# Nanobody variants against a Patescibacteria plasmid stabilization protein

The target was a plasmid stabilization system protein from the Patescibacteria group.

Target sequence: MIIRSHRNFKKQFDKLTKSQKNKFKERSNIFLQDEFYPTLNNHALKGEYEGCRSINIGGDLRAIYKKSSEEILFIAIGSHSSLYG

Starting nanobody, numbered sequentially rather than by an antibody scheme: EVQLVESGGGLVKPGGSLRLSCAASGFRFRYYIMAWFRQAPGKEREFVSAISSGGSTEYADSVKGRFTISRDNAKNSLYLQMNSLRAEDTAVYYCAASLLNGLDPRDPAEYWYWGQGTLVTVSS

Predicted structure:
Amino acid sequence: MIIRSHRNFKKQFDKLTKSQKNKFKERSNIFLQDEFYPTLNNHALKGEYEGCRSINIGGDLRAIYKKSSEEILFIAIGSHSSLYG
Amino acid sequence: EVQLVESGGGLVKPGGSLRLSCAASGFRFRYYIMAWFRQAPGKEREFVSAISSGGSTEYADSVKGRFTISRDNAKNSLYLQMNSLRAEDTAVYYCAASLLNGLDPRDPAEYWYWGQGTLVTVSS
């Protein structure tokens, strides 16, 4: 299984503070051990992000990903308003 | 707590060989893209080679055919076999890691973690 990022995720990630980036790195290690670990609040999305899932990174910060049999693709990262606004 | 520790550098004559190792800890190594970069004195850090989590490899044109990147997920280790060494290969070699198999493995900005480096000197 390969972990990839969409160009949009990369752009959004680069704008995060150092603390936010470190929180994502920490949460990604939890996610790799147990995709559905409770503190991740992993849930399916609808509408624009149909077929994608959200995980909590810290505070209002969310990461959106899509999973296939061979790949996990991170699509977006940001606050709720920045992701849907 | 993330550590990348390079070893295997040293002094070698032109035409010689060296094998670099990078021991990794503090992250789920098998999911990460791994790379070697190098930096010669007074120059910018440059891409040498990368290996994806799936095993796909890339090489800088200047080392293709002479260098071989490999990984051992059981030992959390990355390797660089360097053959037919030349004076222009003289540099500090850095191990780098990122979880995201990004769009451009040659871009150092794609990498989250870096080692302190190991010196390779190719000289008569």

All structures and changes in binding described here came from computation, and none was measured.

## CDR3 and CDR1 along the target helix

The first variant, Trp112His in the binder's CDR3, was expected to reduce affinity sharply relative to the starting design, which served as the initial reference. The tryptophan had rested against Phe24 and Lys25 on a target helix. With histidine, the complex could not be modelled reliably, so the new contacts were unknown. The smaller, more polar ring probably could not cover the same surface.

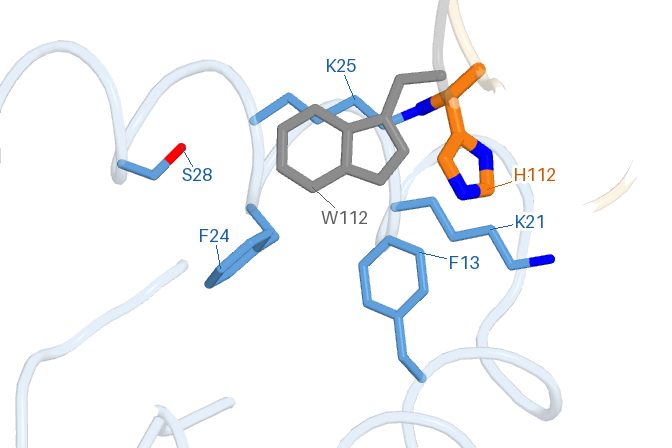
Trp112His near target Phe13, Lys21, Phe24, Lys25 and Ser28, with the old side chain in gray, the new one in orange and target residues in blue. Dashes in these pictures mark polar contacts in a single prediction; the description keeps to bonds found in a majority of the models.

Gly26Ser, in CDR1, lowered predicted affinity. The glycine had only grazed target Asn29, and serine made no consistent contact. So faint a contact hardly explained the result, though glycine can adopt backbone angles that other residues resist, and the loop may have relied on that.

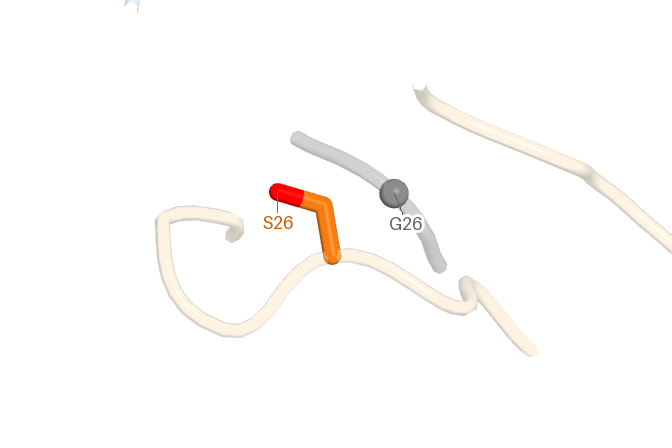
Gly26Ser, with no target residue near enough to be drawn.

For Trp112Gln, a large reduction in affinity was expected. No dependable binding arrangement emerged to replace the one in which tryptophan met target Phe24 and Lys25. Glutamine can donate a hydrogen bond, as tryptophan can, but it lacks the broad aromatic face that this patch seemed to need.

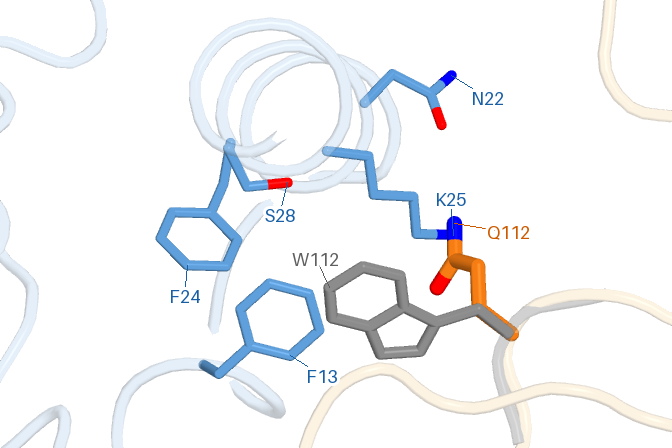
Trp112Gln, overlaid on the reference pose, with target Phe13, Asn22, Phe24, Lys25 and Ser28.

Arg28Lys, in CDR1, left predicted affinity about the same and was not kept. Arginine had leaned against target Leu32, while lysine touched both Leu32 and Gln33. Both side chains carry a positive charge on a long hydrocarbon stem, which may have made them interchangeable beside a leucine.

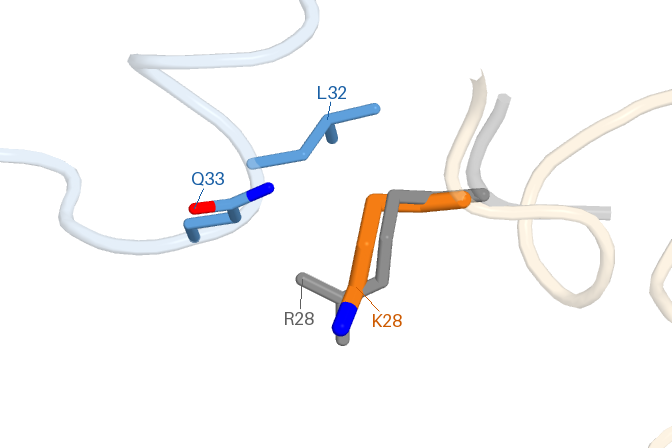
Arg28Lys beside target Leu32 and Gln33.

## Between the helix and the N-terminal strand

The CDR3 pair Leu99Ile/Leu103Phe was expected to reduce affinity. In the reference, binder Leu99 bridged the target's strand and helix at Ile3 and Leu32, and binder Leu103 lay against target Arg7. The variant's placement was uncertain. Both mutations preserved hydrophobicity, suggesting a problem of shape, but neither could be blamed individually.

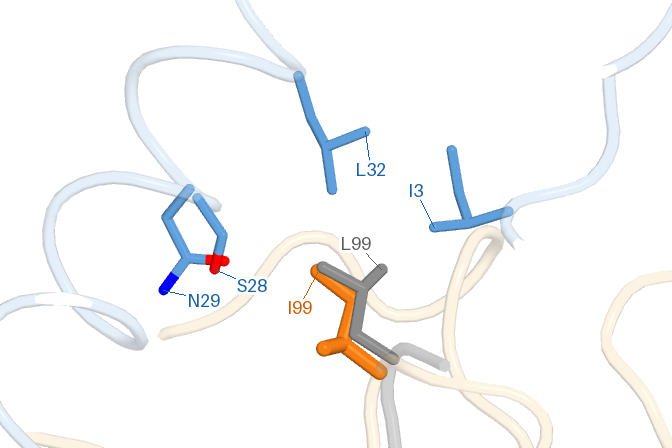
Leu99Ile among target Ile3, Ser28, Asn29 and Leu32.

Predicted affinity fell with Tyr31Leu, in CDR1. The tyrosine had covered a hydrophobic patch formed by target Met1, Ile3 and Leu32, and the leucine variant could not be positioned with confidence. Leucine suits such neighbors chemically, so the missing feature was perhaps the reach or flatness of the ring.

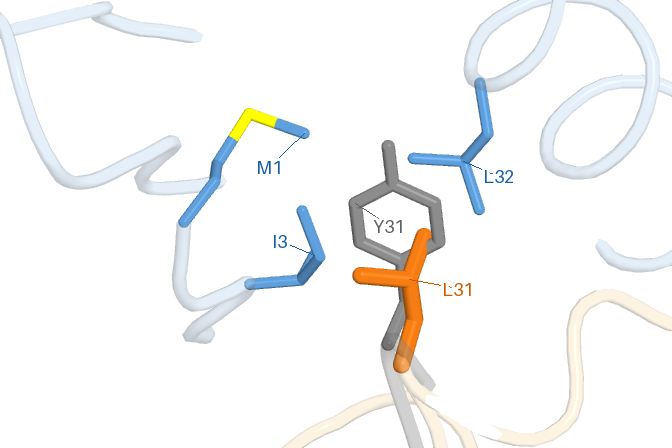
Tyr31Leu with target Met1, Ile3 and Leu32.

Combining Tyr31Phe/Asn101Glu was expected to reduce affinity. Binder Tyr31 had met target Met1, Ile3 and Leu32, while Asn101 in CDR3 had touched target Ile2 and hydrogen-bonded to the backbone of target Ile3 through both its backbone and its side chain. The variant's contacts could not be assigned reliably. The cost could have come from removing the tyrosine hydroxyl, replacing the amide with a charge, or both.

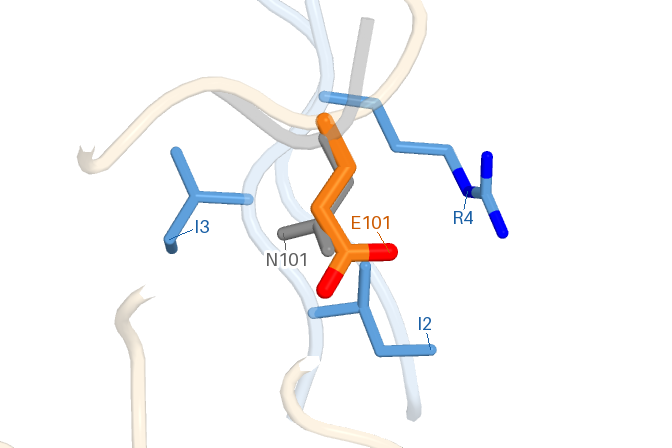
Asn101Glu alongside target Ile2, Ile3 and Arg4.

With Leu100Lys/Leu103Ile in CDR3, expected affinity dropped steeply. Binder Leu100 had nestled against target Ser5, Phe9 and Phe74, and binder Leu103 against target Arg7. No trustworthy model of the new interface emerged. Placing a charged amine among phenylalanines may have carried a heavy desolvation cost, although the mutation at 103 could also have contributed.

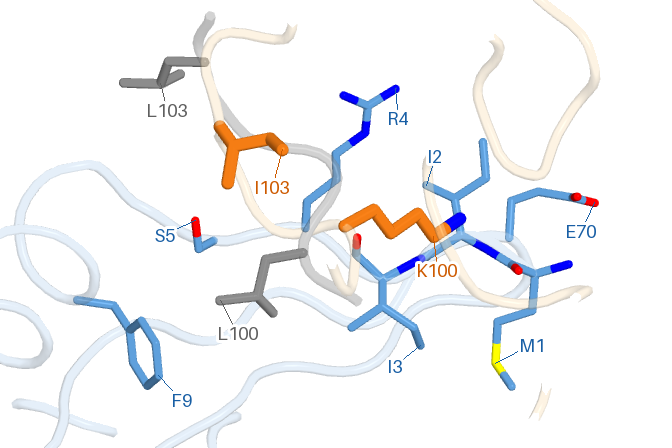
Leu100Lys/Leu103Ile, overlaid on the reference pose, with target Met1 through Ser5, Phe9 and Glu70.

Asn101Glu/Ala109Asp, also in CDR3, reduced predicted affinity. Binder Glu101 retained the contact with target Ile2 and the backbone pairing with Ile3, but lost the side-chain hydrogen bond to the Ile3 backbone. Unlike an amide, a carboxylate cannot donate a hydrogen bond, which offered a plausible explanation. Binder position 109 had no stable contact before or after, though an indirect effect remained possible.

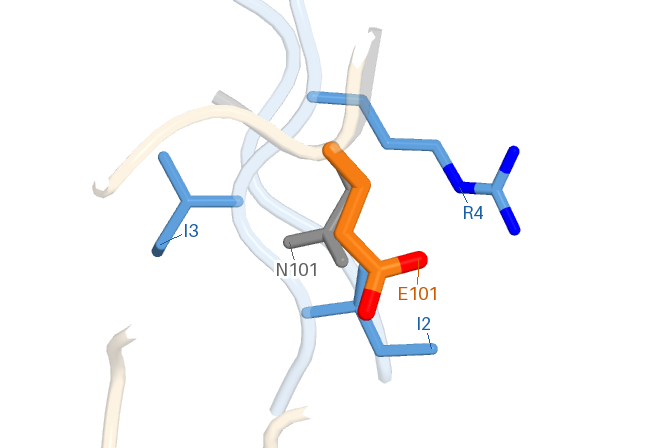
Asn101Glu next to target Ile2, Ile3 and Arg4.

## CDR1 beside target Asn29 and Leu32

Arg28Pro was expected to enhance affinity, and this variant became the reference. Proline kept arginine's contact with target Leu32 and added one with Asn29. Its compact ring may have fitted the helix surface while restricting the motion of CDR1. Elsewhere, binder Leu100 lost touch with target Phe9.

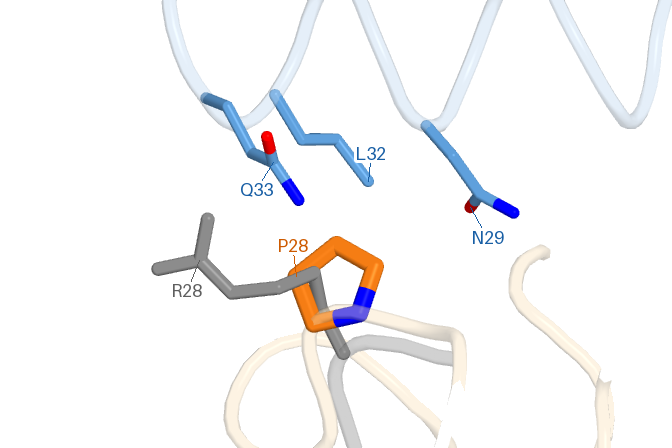
Arg28Pro beside target Asn29, Leu32 and Gln33.

On the Pro28 background, Tyr31Leu/Tyr32Phe brought a large reduction in predicted affinity. Binder Tyr31 had been touching target Met1 and Leu32, and binder Tyr32 had hydrogen-bonded to target Asn29. How the variant would sit was unclear. Phenylalanine lacks tyrosine's hydroxyl, which may have compounded the cost seen earlier for Tyr31Leu, but Tyr32Phe was never tested alone.

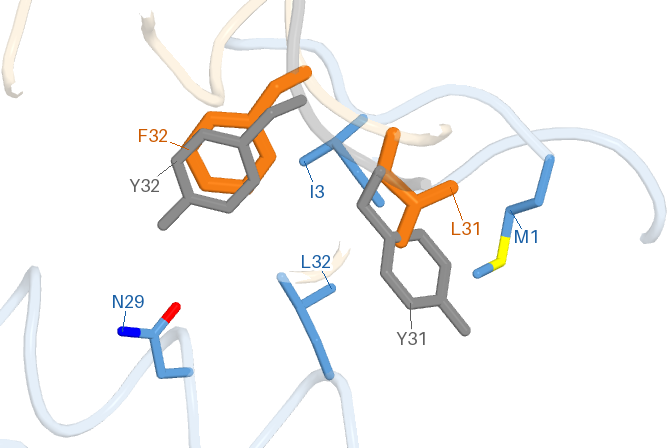
Tyr31Leu/Tyr32Phe with target Met1, Ile3, Asn29 and Leu32.

Gly26Ala/Phe27Arg was expected to reduce affinity greatly. Both original CDR1 residues had merely brushed target Asn29, and the variant gave no reliable complex, so direct contacts did not explain the size of the effect. A phenylalanine here often supports the loop from within in nanobodies, and replacing it or the adjacent glycine might have distorted CDR1.

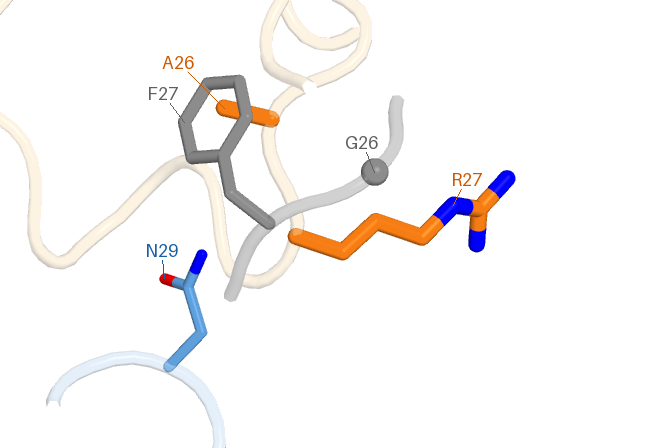
Gly26Ala/Phe27Arg near target Asn29.

## CDR3 at the strand and the phenylalanine cluster

Leu100Phe strongly enhanced predicted affinity and joined Pro28 in the reference. Where leucine had been touching only target Ser5, phenylalanine reached Ile3, Arg4 and Ser5 on the strand, along with target Phe9, Phe24 and Phe74. The larger ring apparently filled an aromatic hollow that leucine had left partly empty. Binder Tyr113 also gained a hydrogen bond to target Asn29.

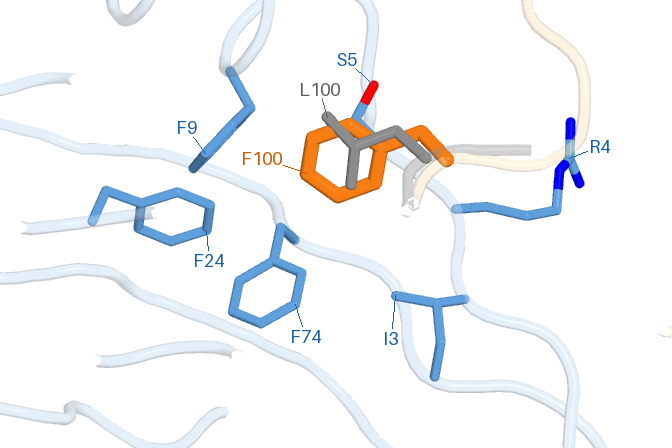
Leu100Phe among target Ile3, Arg4, Ser5, Phe9, Phe24 and Phe74.

Gly102Asn/Ala109Ser was expected to enhance affinity, and both mutations were carried forward. Binder Gly102 had made no lasting contact, whereas asparagine lay against target Arg4 and hydrogen-bonded to the backbone of Ser5. Meanwhile, binder Asn101 lost its side-chain bond to target Ile3, and position 109 still had no steady partner. The new strand contacts were the likelier source of the gain, but no variant separated the two mutations.

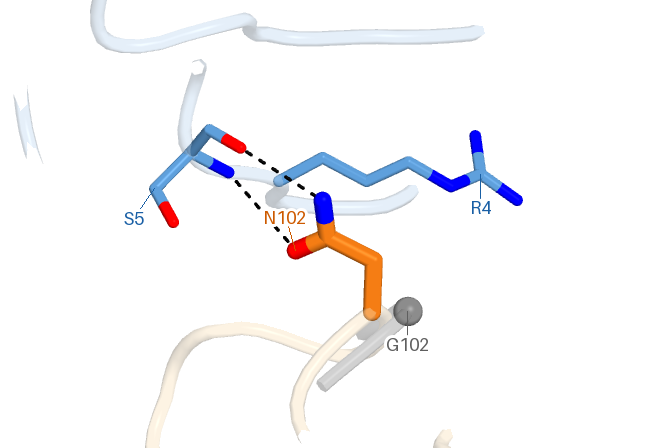
Gly102Asn alongside target Arg4 and Ser5.

## The end of CDR1 and the CDR2 loop

Ile33Val, in CDR1, made no appreciable difference to expected affinity and was not adopted. Neither side chain engaged the target consistently. Binder Asn101 regained its side-chain bond to the target Ile3 backbone, and binder Leu103 picked up a contact with target Lys10, showing that extra contacts in a model need not bring a predicted benefit.

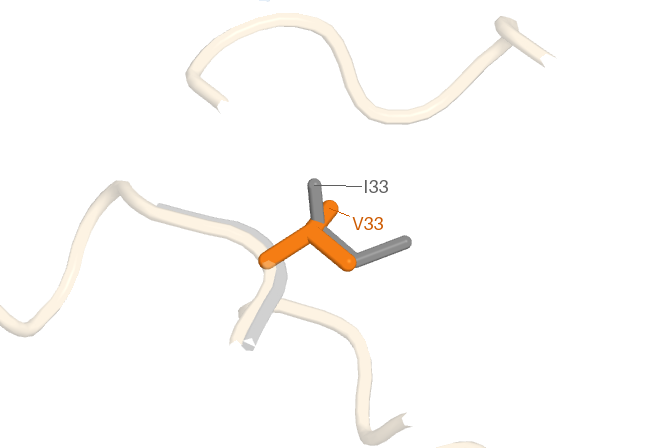
Ile33Val, with no target residue within drawing distance.

Predicted affinity was essentially unchanged by Gly54Arg/Glu58Asp in CDR2, so the reference stood. Unlike glycine, binder Arg54 reached target Ile2 and hydrogen-bonded to the backbone of target Glu70. Binder position 58 made no regular contact in either form. The cost of immobilizing a flexible arginine may have offset its new interactions.

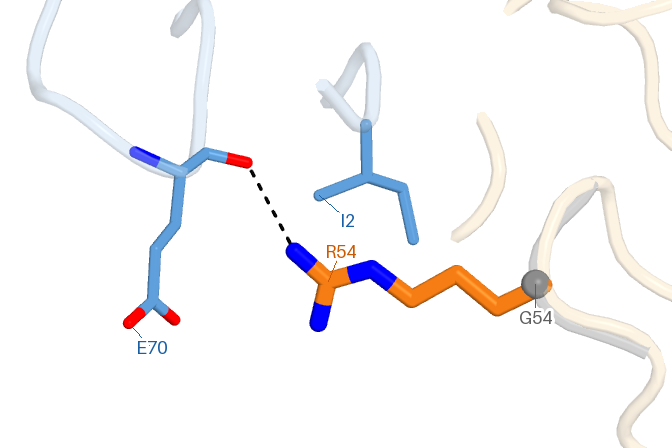
Gly54Arg near target Ile2 and Glu70.

## CDR3 around target Phe24

Trp112Glu was expected to reduce affinity severely. Glutamate stayed against target Lys25 but lost Phe24, and it formed no salt bridge with the lysine. Elsewhere, binder Tyr113 gained contact with target Lys25, while binder Leu99 parted from target Leu32. An opposite charge near the lysine seemed a poor substitute for aromatic packing.

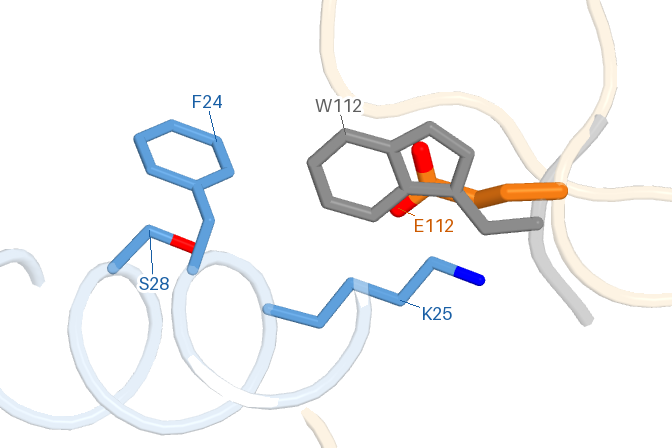
Trp112Glu with target Phe24, Lys25 and Ser28.

The reversion Phe100Leu lowered predicted affinity. Leucine retained only target Ser5, giving up Ile3, Arg4, Phe9, Phe24 and Phe74. Binder Asn101 recovered its side-chain bond to target Ile3, but that did not compensate. This supported the inference that the hollow suited a full aromatic ring.

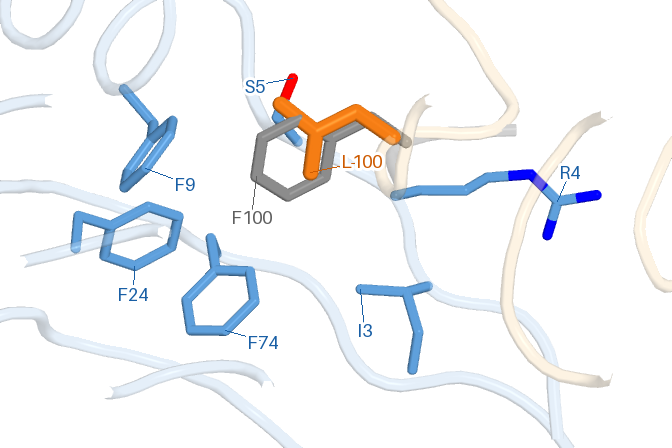
Phe100Leu among target Ile3, Arg4, Ser5, Phe9, Phe24 and Phe74.

Made in the current reference, Trp112Gln caused a large fall in expected affinity. Like glutamate, glutamine kept the contact with target Lys25 and lost the one with Phe24. Binder Phe100, which also touched Phe24 in the reference, apparently had not made the tryptophan dispensable.

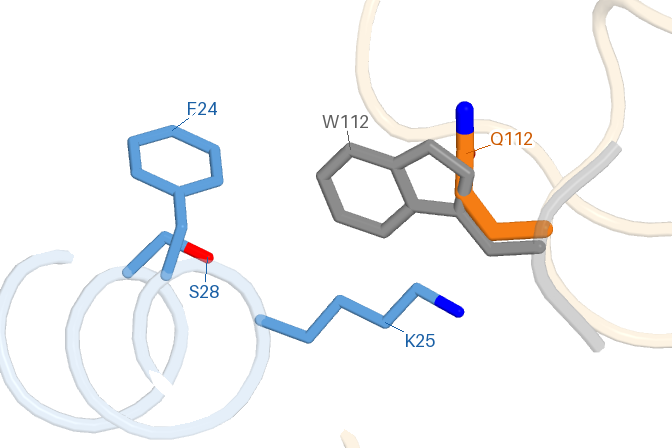
Trp112Gln beside target Phe24, Lys25 and Ser28.

## The interface as a whole

The best design overall carried Arg28Pro/Leu100Phe/Gly102Asn/Ala109Ser. Together these mutations were expected to enhance affinity greatly over the start, and the interface was modelled with confidence.

Final sequence: EVQLVESGGGLVKPGGSLRLSCAASGFPFRYYIMAWFRQAPGKEREFVSAISSGGSTEYADSVKGRFTISRDNAKNSLYLQMNSLRAEDTAVYYCAASLFNNLDPRDPSEYWYWGQGTLVTVSS

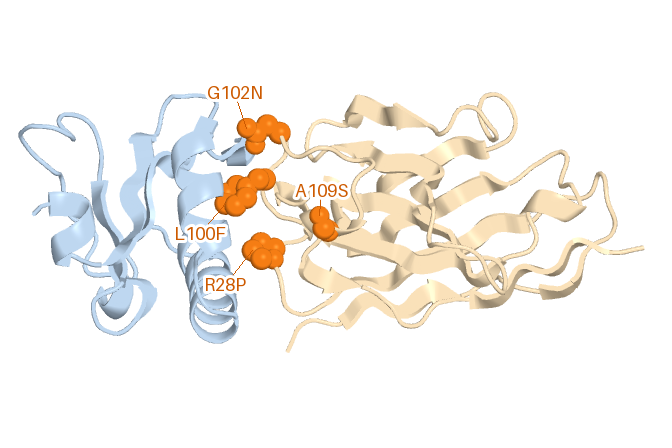
The final complex, with the target in pale blue, the binder in pale orange and side chains that differ from the start as orange spheres.

The predictions favored two aromatic anchors in the binder's CDR3: Phe100 among target Phe9, Phe24 and Phe74, and Trp112 against target Phe24 and Lys25. Along the target's N-terminal strand they favored neutral amides, with binder Asn101 pairing backbone to backbone with Ile3 and binder Asn102 bonding to the backbone of Ser5, although both positions were tested only in double mutants. Binder Leu99 spanned target Ile3 and Leu32, and binder Glu110, never mutated, formed a salt bridge with target Lys10.

In CDR1, the favored arrangement placed Pro28 against target Asn29 and Leu32, Tyr31 over target Met1, Ile3 and Leu32, and Tyr32 in a hydrogen bond with target Asn29. The mutations tried at binder positions 33, 54 and 58 made little predicted difference. The predictions argued against smaller polar or charged residues at binder position 112, leucine at 31 or 100, and replacement of Gly26. On the less direct evidence of paired mutations, they also argued against a charge at 27, 100 or 101.